# Side-chain swaps in a minibinder against a bacterial TIM barrel protein

The target is a bacterial xylose isomerase-like TIM barrel domain-containing protein.

Target sequence: MASPRRFRLGTTSFIVPDHIIPNVIRLGPFFDEIELLVFESFPLDVLPSKADVKTLLSLAGDLNLTYNIHLPTDVSLSDESSRKRRAATDTLLRVMDRFDPLTPSTHTLHLEIPLSIRQDMENRKKREEWVNTTREGLAGFLSRLPDPSIISVETLDYPFRYMEPLIKEFHLSVCLDAGHQIRHGHDLFQTFETHRSRIPLIHLHGVDGSGPEKKDHKALDLLSQEEILKILRVLENFRGVVSLEVFNLENLTRSLSVLSRYFQNIPVDVQ

Starting minibinder: MVDRDKALLAMLFLSRLIFLMRFGDEDDVDEYLDEMEEFEDFIDALADSDSPEDKELFEQAEEKRERFREAQRRYRRRRRR

Structure prediction before any mutation:
């Protein structure tokens, strides 16, 4: 029997191969919130214009819709160069300023692990250097914000415990990406429980483990029953936003079909 | 003068390809590779224009192409292993 849905349901602004507004018009009638994707920060003109932001605000009123922002991933607060960390701050702030009239529920931030450390994660000294460099980048960025909790650091491929001291120090929020946790063999439920009070947003997507490398951002029906049960345990009492982080209509439709088996009030025909 | 909306959409598709090369898989990348032909034709048209607006778009398109080629080199190295 399907349970009452206690969370707000969303998806991305890139389900059809078009700009943000056409995606919001198409999908907004069916969801509570849309994750506005900023794939890359360059060129800045690919961001919605100020006029487009007014249109998005009008759509929010008409459709009873809210937004969250996925910040660009082509800049890094963890860059070894302090000049590049400052440039990343400037870029992130410009993106946030453009969307500020929408009062986004959160802004999802990647803190990427460098390749050299990903290849040698047992090297504690290099990990500590990375964390210290990231601390400097975060300090510079967050000093420009009135409330650091509007930033949600996303769980990525590395063990999230590496970032937990910074989450606590700066009072950051967490975006729990369940698909990444599953893909990389992390304990999804333990991560949820540890950060429960600071998770406004969960990214949800399937993982295809059939090939030599696991692939994420796929439909939820590719998950095993065991993996689905882990997700359901988290979602049972979650009241924030669950965003189906997929990038085409087929994966969205299949993922909604899976959710509708377990939760009431899931849109199953969003075409 | 090149159609600005089409130019921005082409750059959006390149940004999607760069994203998929960094975070996705080869099936996703293969799905979008046909869009690269259109982008190269677009860059050639911008290079031949004297319009100030098209010159700005050309500079942006050239940088986007360099980002894509860097992502592509990293992707090829990853696949070879």
């Amino acid at each position: 029997m399907a349970s009452p849905r206690r969370f707000r349901l969303g998806t991305t602004s890139f389900i059809v191969p078009d700009h943000i507004i056409p995606n919001v018009i198409r999908l907004g009638p069916f969801f509570d919130e849309i994750e506005l994707l900023v794939f890359e920060s360059f060129p800045l003109d690919v961001l919605p214009s100020k006029a487009d932001v007014k249109t998005l605000l009008s759509l929010a009123g008409d459709l009873n819709l809210t937004y969250n922002i996925h910040l660009p991933t082509d800049v890094s607060l963890s860059d070894e160069s302090s000049r590049k960390r400052r440039a990343a701050t400037d870029t992130l702030l410009r993106v946030m300023d453009r969307f500020d009239p929408l009062t986004p529920s959160t802004h999802t931030l990647h803190l990427e692990i460098p390749l050299s450390i990903r290849q040698d994660m047992e090297n504690r000294k290099k990990r500590e250097e990375w964390v210290n460099t990231t601390r400097e980048g975060l300090a510079g960025f967050l000093s420009r914000l009135p409330d650091p909790s509007i930033i949600s650091v996303e769980t990525l491929d590395y063990p999230f415990r590496y970032m937990e001291p910074l989450i606590k120090e700066f009072h950051l929020s967490v975006c729990l990406d369940a698909g990444h946790q599953i893909r990389h063999g992390h304990d999804l439920f333990q991560t949820f429980e540890t950060h429960r009070s600071r998770i406004p947003l969960i990214h949800l997507h399937g993982v295809d483990g059939s090939g030599p490398e696991k692939k994420d951002h796929k439909a939820l029906d590719l998950l095993s029953q065991e993996e689905i049960l882990k997700i359901l345990r988290v979602l049972e009492n979650f009241r924030g936003v669950v965003s189906l982080e997929v990038f085409n209509l087929e994966n969205l439709t299949r993922s909604l079909s899976v959710l509708s088996r377990y939760f009431q009030n899931i849109p199953v025909d969003v075409q | 003068m090149v159609d600005r909306d089409k130019a921005l959409l082409a750059m959006l598709f390149l940004s999607r390809l760069i994203f998929l090369m960094r975070f996705g898989d080869e099936d996703d990348v293969d799905e979008y590779l046909d869009e690269m032909e259109e982008f190269e034709d677009f860059i050639d048209a911008l290079a031949d224009s004297d319009s100030p607006e098209d010159k700005e778009l050309f500079e942006q398109a050239e940088e986007k192409r360099e980002r894509f080629r860097e992502a592509q080199r990293r992707y090829r190295r990853r696949r070879r292993r």

All structures and outcomes below are predictions from a structural model, plausible but not verified by experiment.

Step 1. The swap L9→F changes a leucine in the binder's first helix that rests against target D18 and H19. Computed binding stays about level, so the starting design remains the parent sequence. The ring touches H19 but not D18, and binder F13 loses target F14 and P17. Extra bulk here seems to rearrange contacts without a net gain.

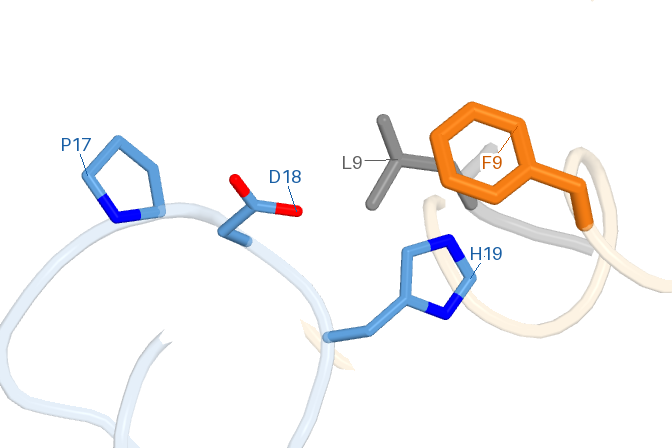
L9→F beside target P17, D18 and H19, with the old side chain gray, the new one orange and target residues blue. The close-ups each come from a single predicted structure, whose polar contacts are dashed; the discussion ignores those that don't recur across predictions.

Step 2. L12→F replaces a first-helix leucine that only grazes target F14, D18, H19 and F39. Computed binding goes up, and this design becomes the parent sequence. The phenylalanine packs against target H19 and I20, while binder L20 and Y32 settle against target F14. The larger ring probably fills space that leucine left open.

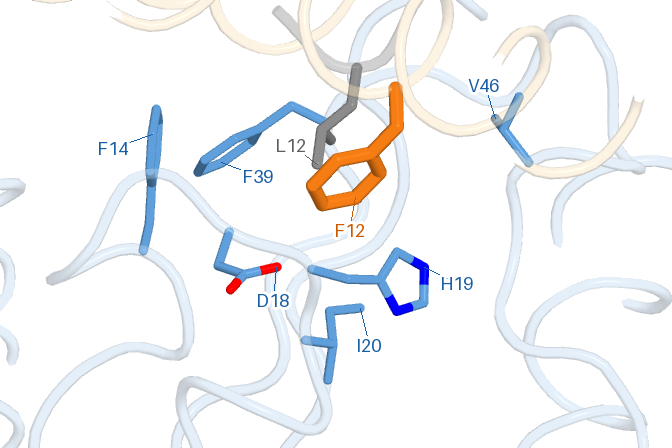
L12→F with target F14, D18, H19, I20, F39 and V46.

Step 3. In the third helix, K64→A removes a lysine that forms a salt bridge with target E40, lies against F42 and hydrogen-bonds to its backbone. Computed binding goes down, and K64 stays. Alanine touches only target P43. Lysine likely suits this spot because its hydrocarbon stem can cover a ring while its charged tip reaches polar partners.

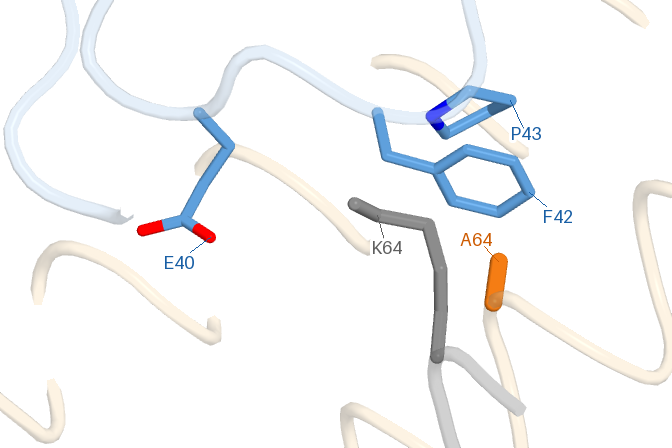
K64→A with target E40, F42 and P43.

Step 4. R16→Q puts a shorter, neutral side chain in place of a first-helix arginine lying against target F14. There is no real change in computed binding, and the parent sequence is kept. Glutamine also rests on F14, which suggests that this contact does not need a positive charge.

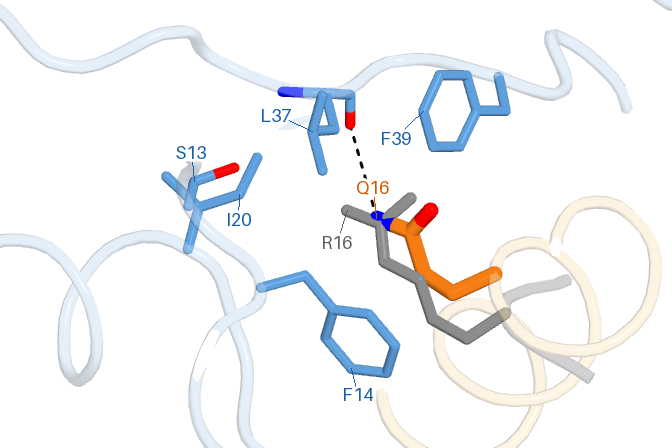
R16→Q with target S13, F14, I20, L37 and F39.

Step 5. Binder E63, in the third helix, leans on target F42, and the swap is E63→N. Computed binding goes down, so the swap is dropped. Asparagine finds no lasting partner on the target. Being shorter, with a polar amide close to the backbone, it probably offers too little hydrocarbon to reach the ring.

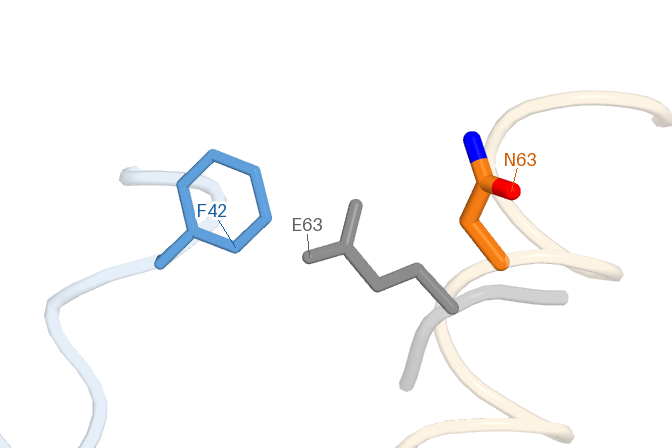
E63→N with target F42.

Step 6. L20→M alters a first-helix leucine that touches target F14 and F247. With this swap computed binding goes up, giving a new parent sequence. Methionine keeps only F247, but binder F12 and F13 now meet target F14, and binder R22 forms a salt bridge with target E112. The flexible, unbranched chain may let its neighbors seat better.

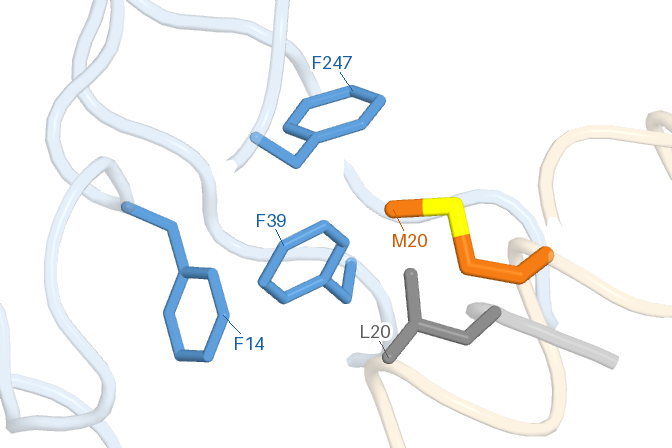
L20→M with target F14, F39 and F247.

Step 7. F19→L takes the ring from a first-helix position that packs against target F39, T73 and F247. Computed binding goes down sharply, and F19 is retained. The model no longer places the binder with confidence, so there are no new contacts to interpret. A broad, flat ring may be needed to span these target residues.

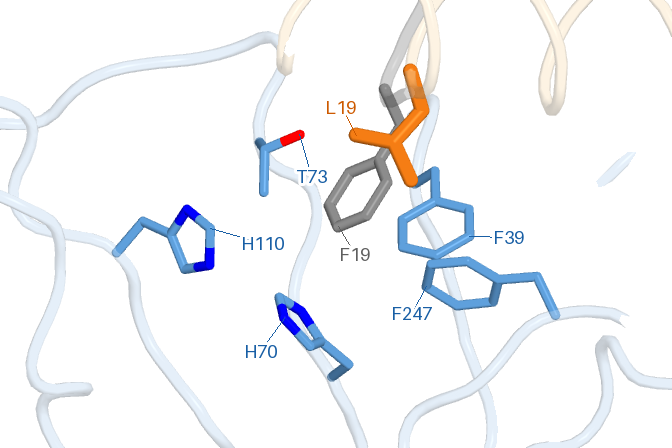
F19→L with target F39, H70, T73, H110 and F247.

Step 8. Near the end of the first helix, R22→Q replaces an arginine that pairs with target E112 and hydrogen-bonds to the backbone of T73. The result is a large drop in computed binding, and the parent sequence stands. Glutamine holds no stable contact, the binder shifts, and its F12 and F13 leave target F14. Arginine's reach and charge likely help fix the helix in place.

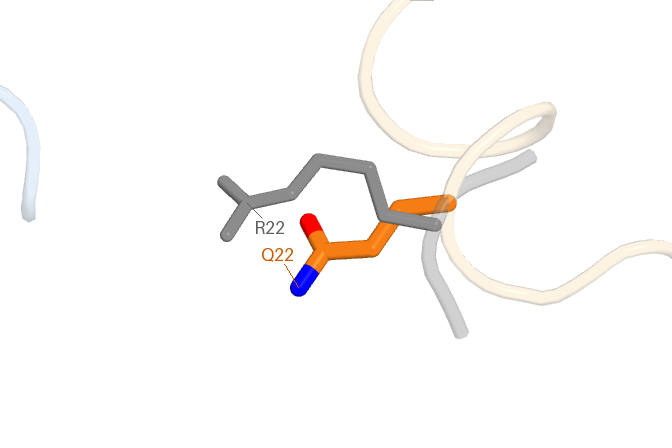
R22→Q with the old binder laid onto the new pose, and no target residue near enough to draw.

Step 9. L8→F enlarges a leucine early in the first helix that sits against target D45. Computed binding goes far down, and leucine stays. The ring still touches D45, but farther along the helix, binder F13, R22 and F23 lose target F14, E112 and H110, respectively. The extra bulk may nudge the whole helix out of its best position.

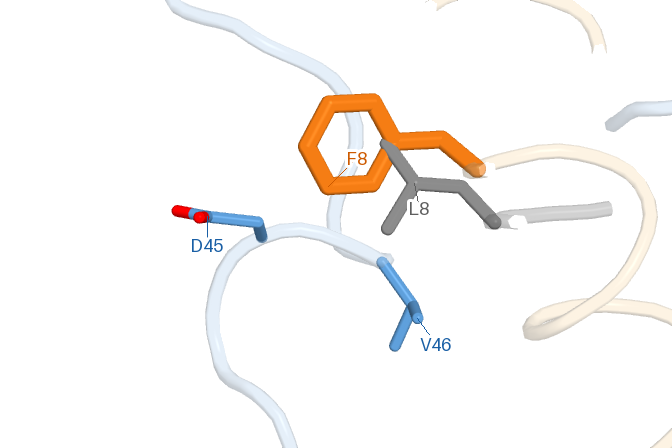
L8→F with target D45 and V46.

Step 10. R16→A trims the binder arginine, now lying against target F14 and F39, to a methyl group. Computed binding goes up, and the swap joins the parent sequence. Alanine keeps both contacts. Binder M20 also reaches target F14, the backbone of binder F23 hydrogen-bonds to target H217, and binder D28 bonds to target N248. Since glutamine made no difference, the gain probably comes from a small, nonpolar side chain fitting against the rings, rather than from losing the charge alone.

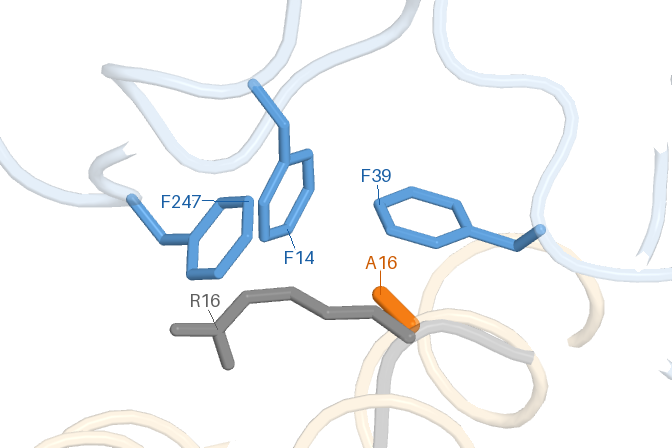
R16→A with target F14, F39 and F247.

Step 11. R79→Q changes an arginine near the end of the third helix that has no persistent target contact in the parent sequence. Computed binding holds steady, and the swap is not kept. Glutamine merely brushes target E213, so this position seems too peripheral to matter much.

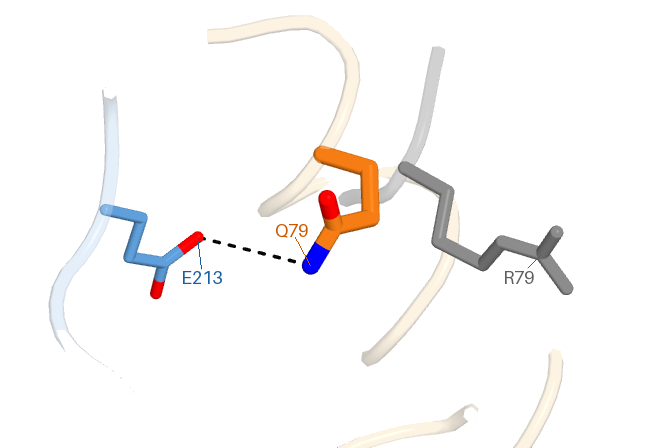
R79→Q with target E213.

Step 12. E63→L puts a hydrophobic side chain where the binder's glutamate leans on target F42. Computed binding is essentially unchanged, and E63 remains. Leucine packs on the same ring. Together with the asparagine result, this suggests that hydrocarbon contact with F42 matters here more than charge does.

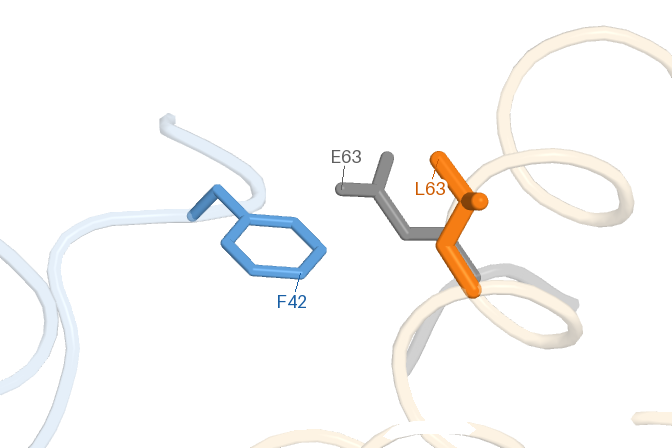
E63→L with target F42.

Step 13. The swap Q60→K adds a positive charge to the third helix, where glutamine touches target P43. Up goes computed binding, and K60 enters the parent sequence. Lysine lies across target F42 and P43 and forms a salt bridge with D45, while binder R4 loses its own bridge to D45. As with K64, the likely benefit is that one side chain supplies both packing and charge pairing.

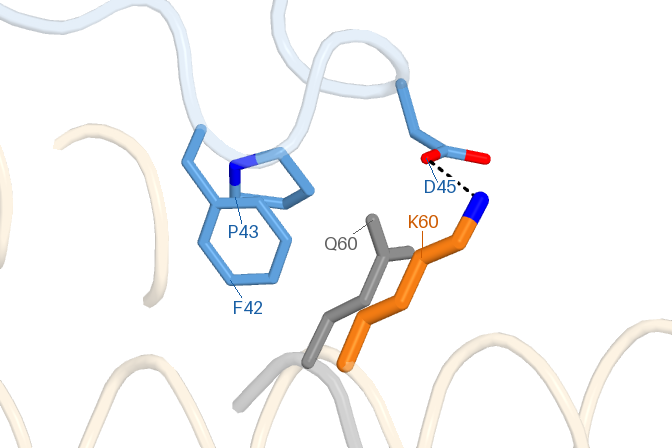
Q60→K with target F42, P43 and D45.

Step 14. F23→Y adds a hydroxyl to a first-helix ring that packs against target T73, H110 and E112, at a position whose backbone bonds to H217. Computed binding stays about the same, so the parent sequence keeps F23. Tyrosine preserves these contacts and adds hydrogen bonds to H110 and E112. Those bonds may only repay the cost of stripping water from the polar groups.

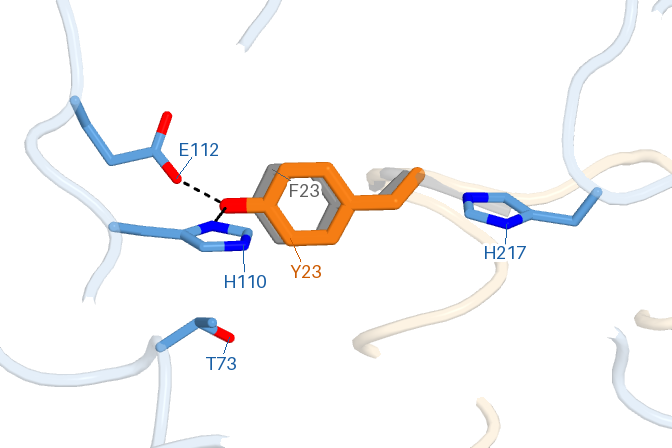
F23→Y with target T73, H110, E112 and H217.

Step 15. F19→Y adds a hydroxyl to the binder ring now nestled among target F39, H70, T73 and F247. No clear change in computed binding follows, and the swap is left out. Tyrosine keeps F39 and T73 and hydrogen-bonds to H70, but gives up F247. Given the result with leucine, the aromatic ring appears to be what counts.

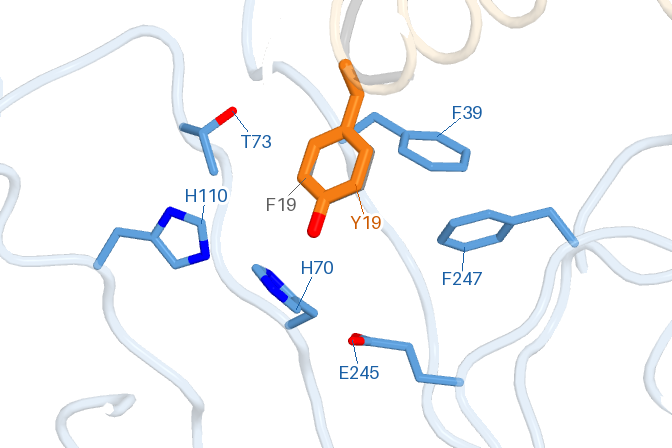
F19→Y with target F39, H70, T73, H110, E245 and F247.

Step 16. M11→L replaces a first-helix methionine that rests on target P43. Computed binding neither rises nor falls appreciably, and M11 stays. Leucine packs against target V46 instead, apparently trading one hydrophobic contact for a comparable one.

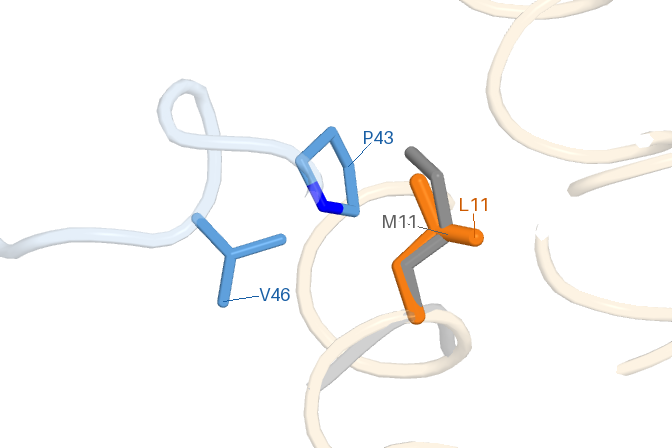
M11→L with target P43 and V46.

The best design overall is the parent sequence from step 13, carrying L12→F, L20→M, R16→A and Q60→K. Its computed binding is far above that of the starting design, and its interface is predicted with confidence.

Final minibinder: MVDRDKALLAMFFLSALIFMMRFGDEDDVDEYLDEMEEFEDFIDALADSDSPEDKELFEKAEEKRERFREAQRRYRRRRRR

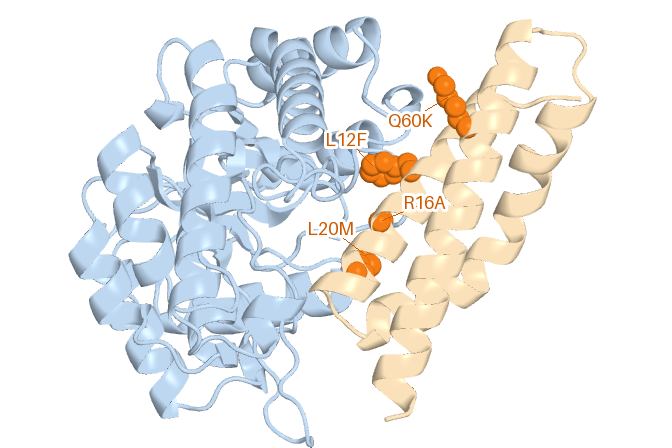
The whole final complex, with the target pale blue, the binder pale orange and side chains that differ from the start as orange spheres.

For this target, the predictions favor a first helix fitted closely to the aromatic patch of target F14, F39 and F247. On the binder, that means phenylalanine at 12, a small alanine at 16, an aromatic ring at 19 and a flexible methionine at 20. Binder R22 appears to anchor the helix through target E112 and the T73 backbone, with either phenylalanine or tyrosine beside it at 23.

On the third helix, the predictions favor lysines at 60 and 64, which cover target F42 and P43 while pairing with D45 and E40, respectively. Position 63 needs enough hydrocarbon to reach F42, which glutamate and leucine both supply. Binder positions 9, 11 and 79 tolerate the swaps tried there.

The changes to avoid, by these predictions, are a bulky ring at binder position 8, loss of the ring at 19, and shorter, uncharged replacements such as glutamine at 22, asparagine at 63 or alanine at 64. Hydrogen bonds added through tyrosine at 19 or 23 bring no computed gain.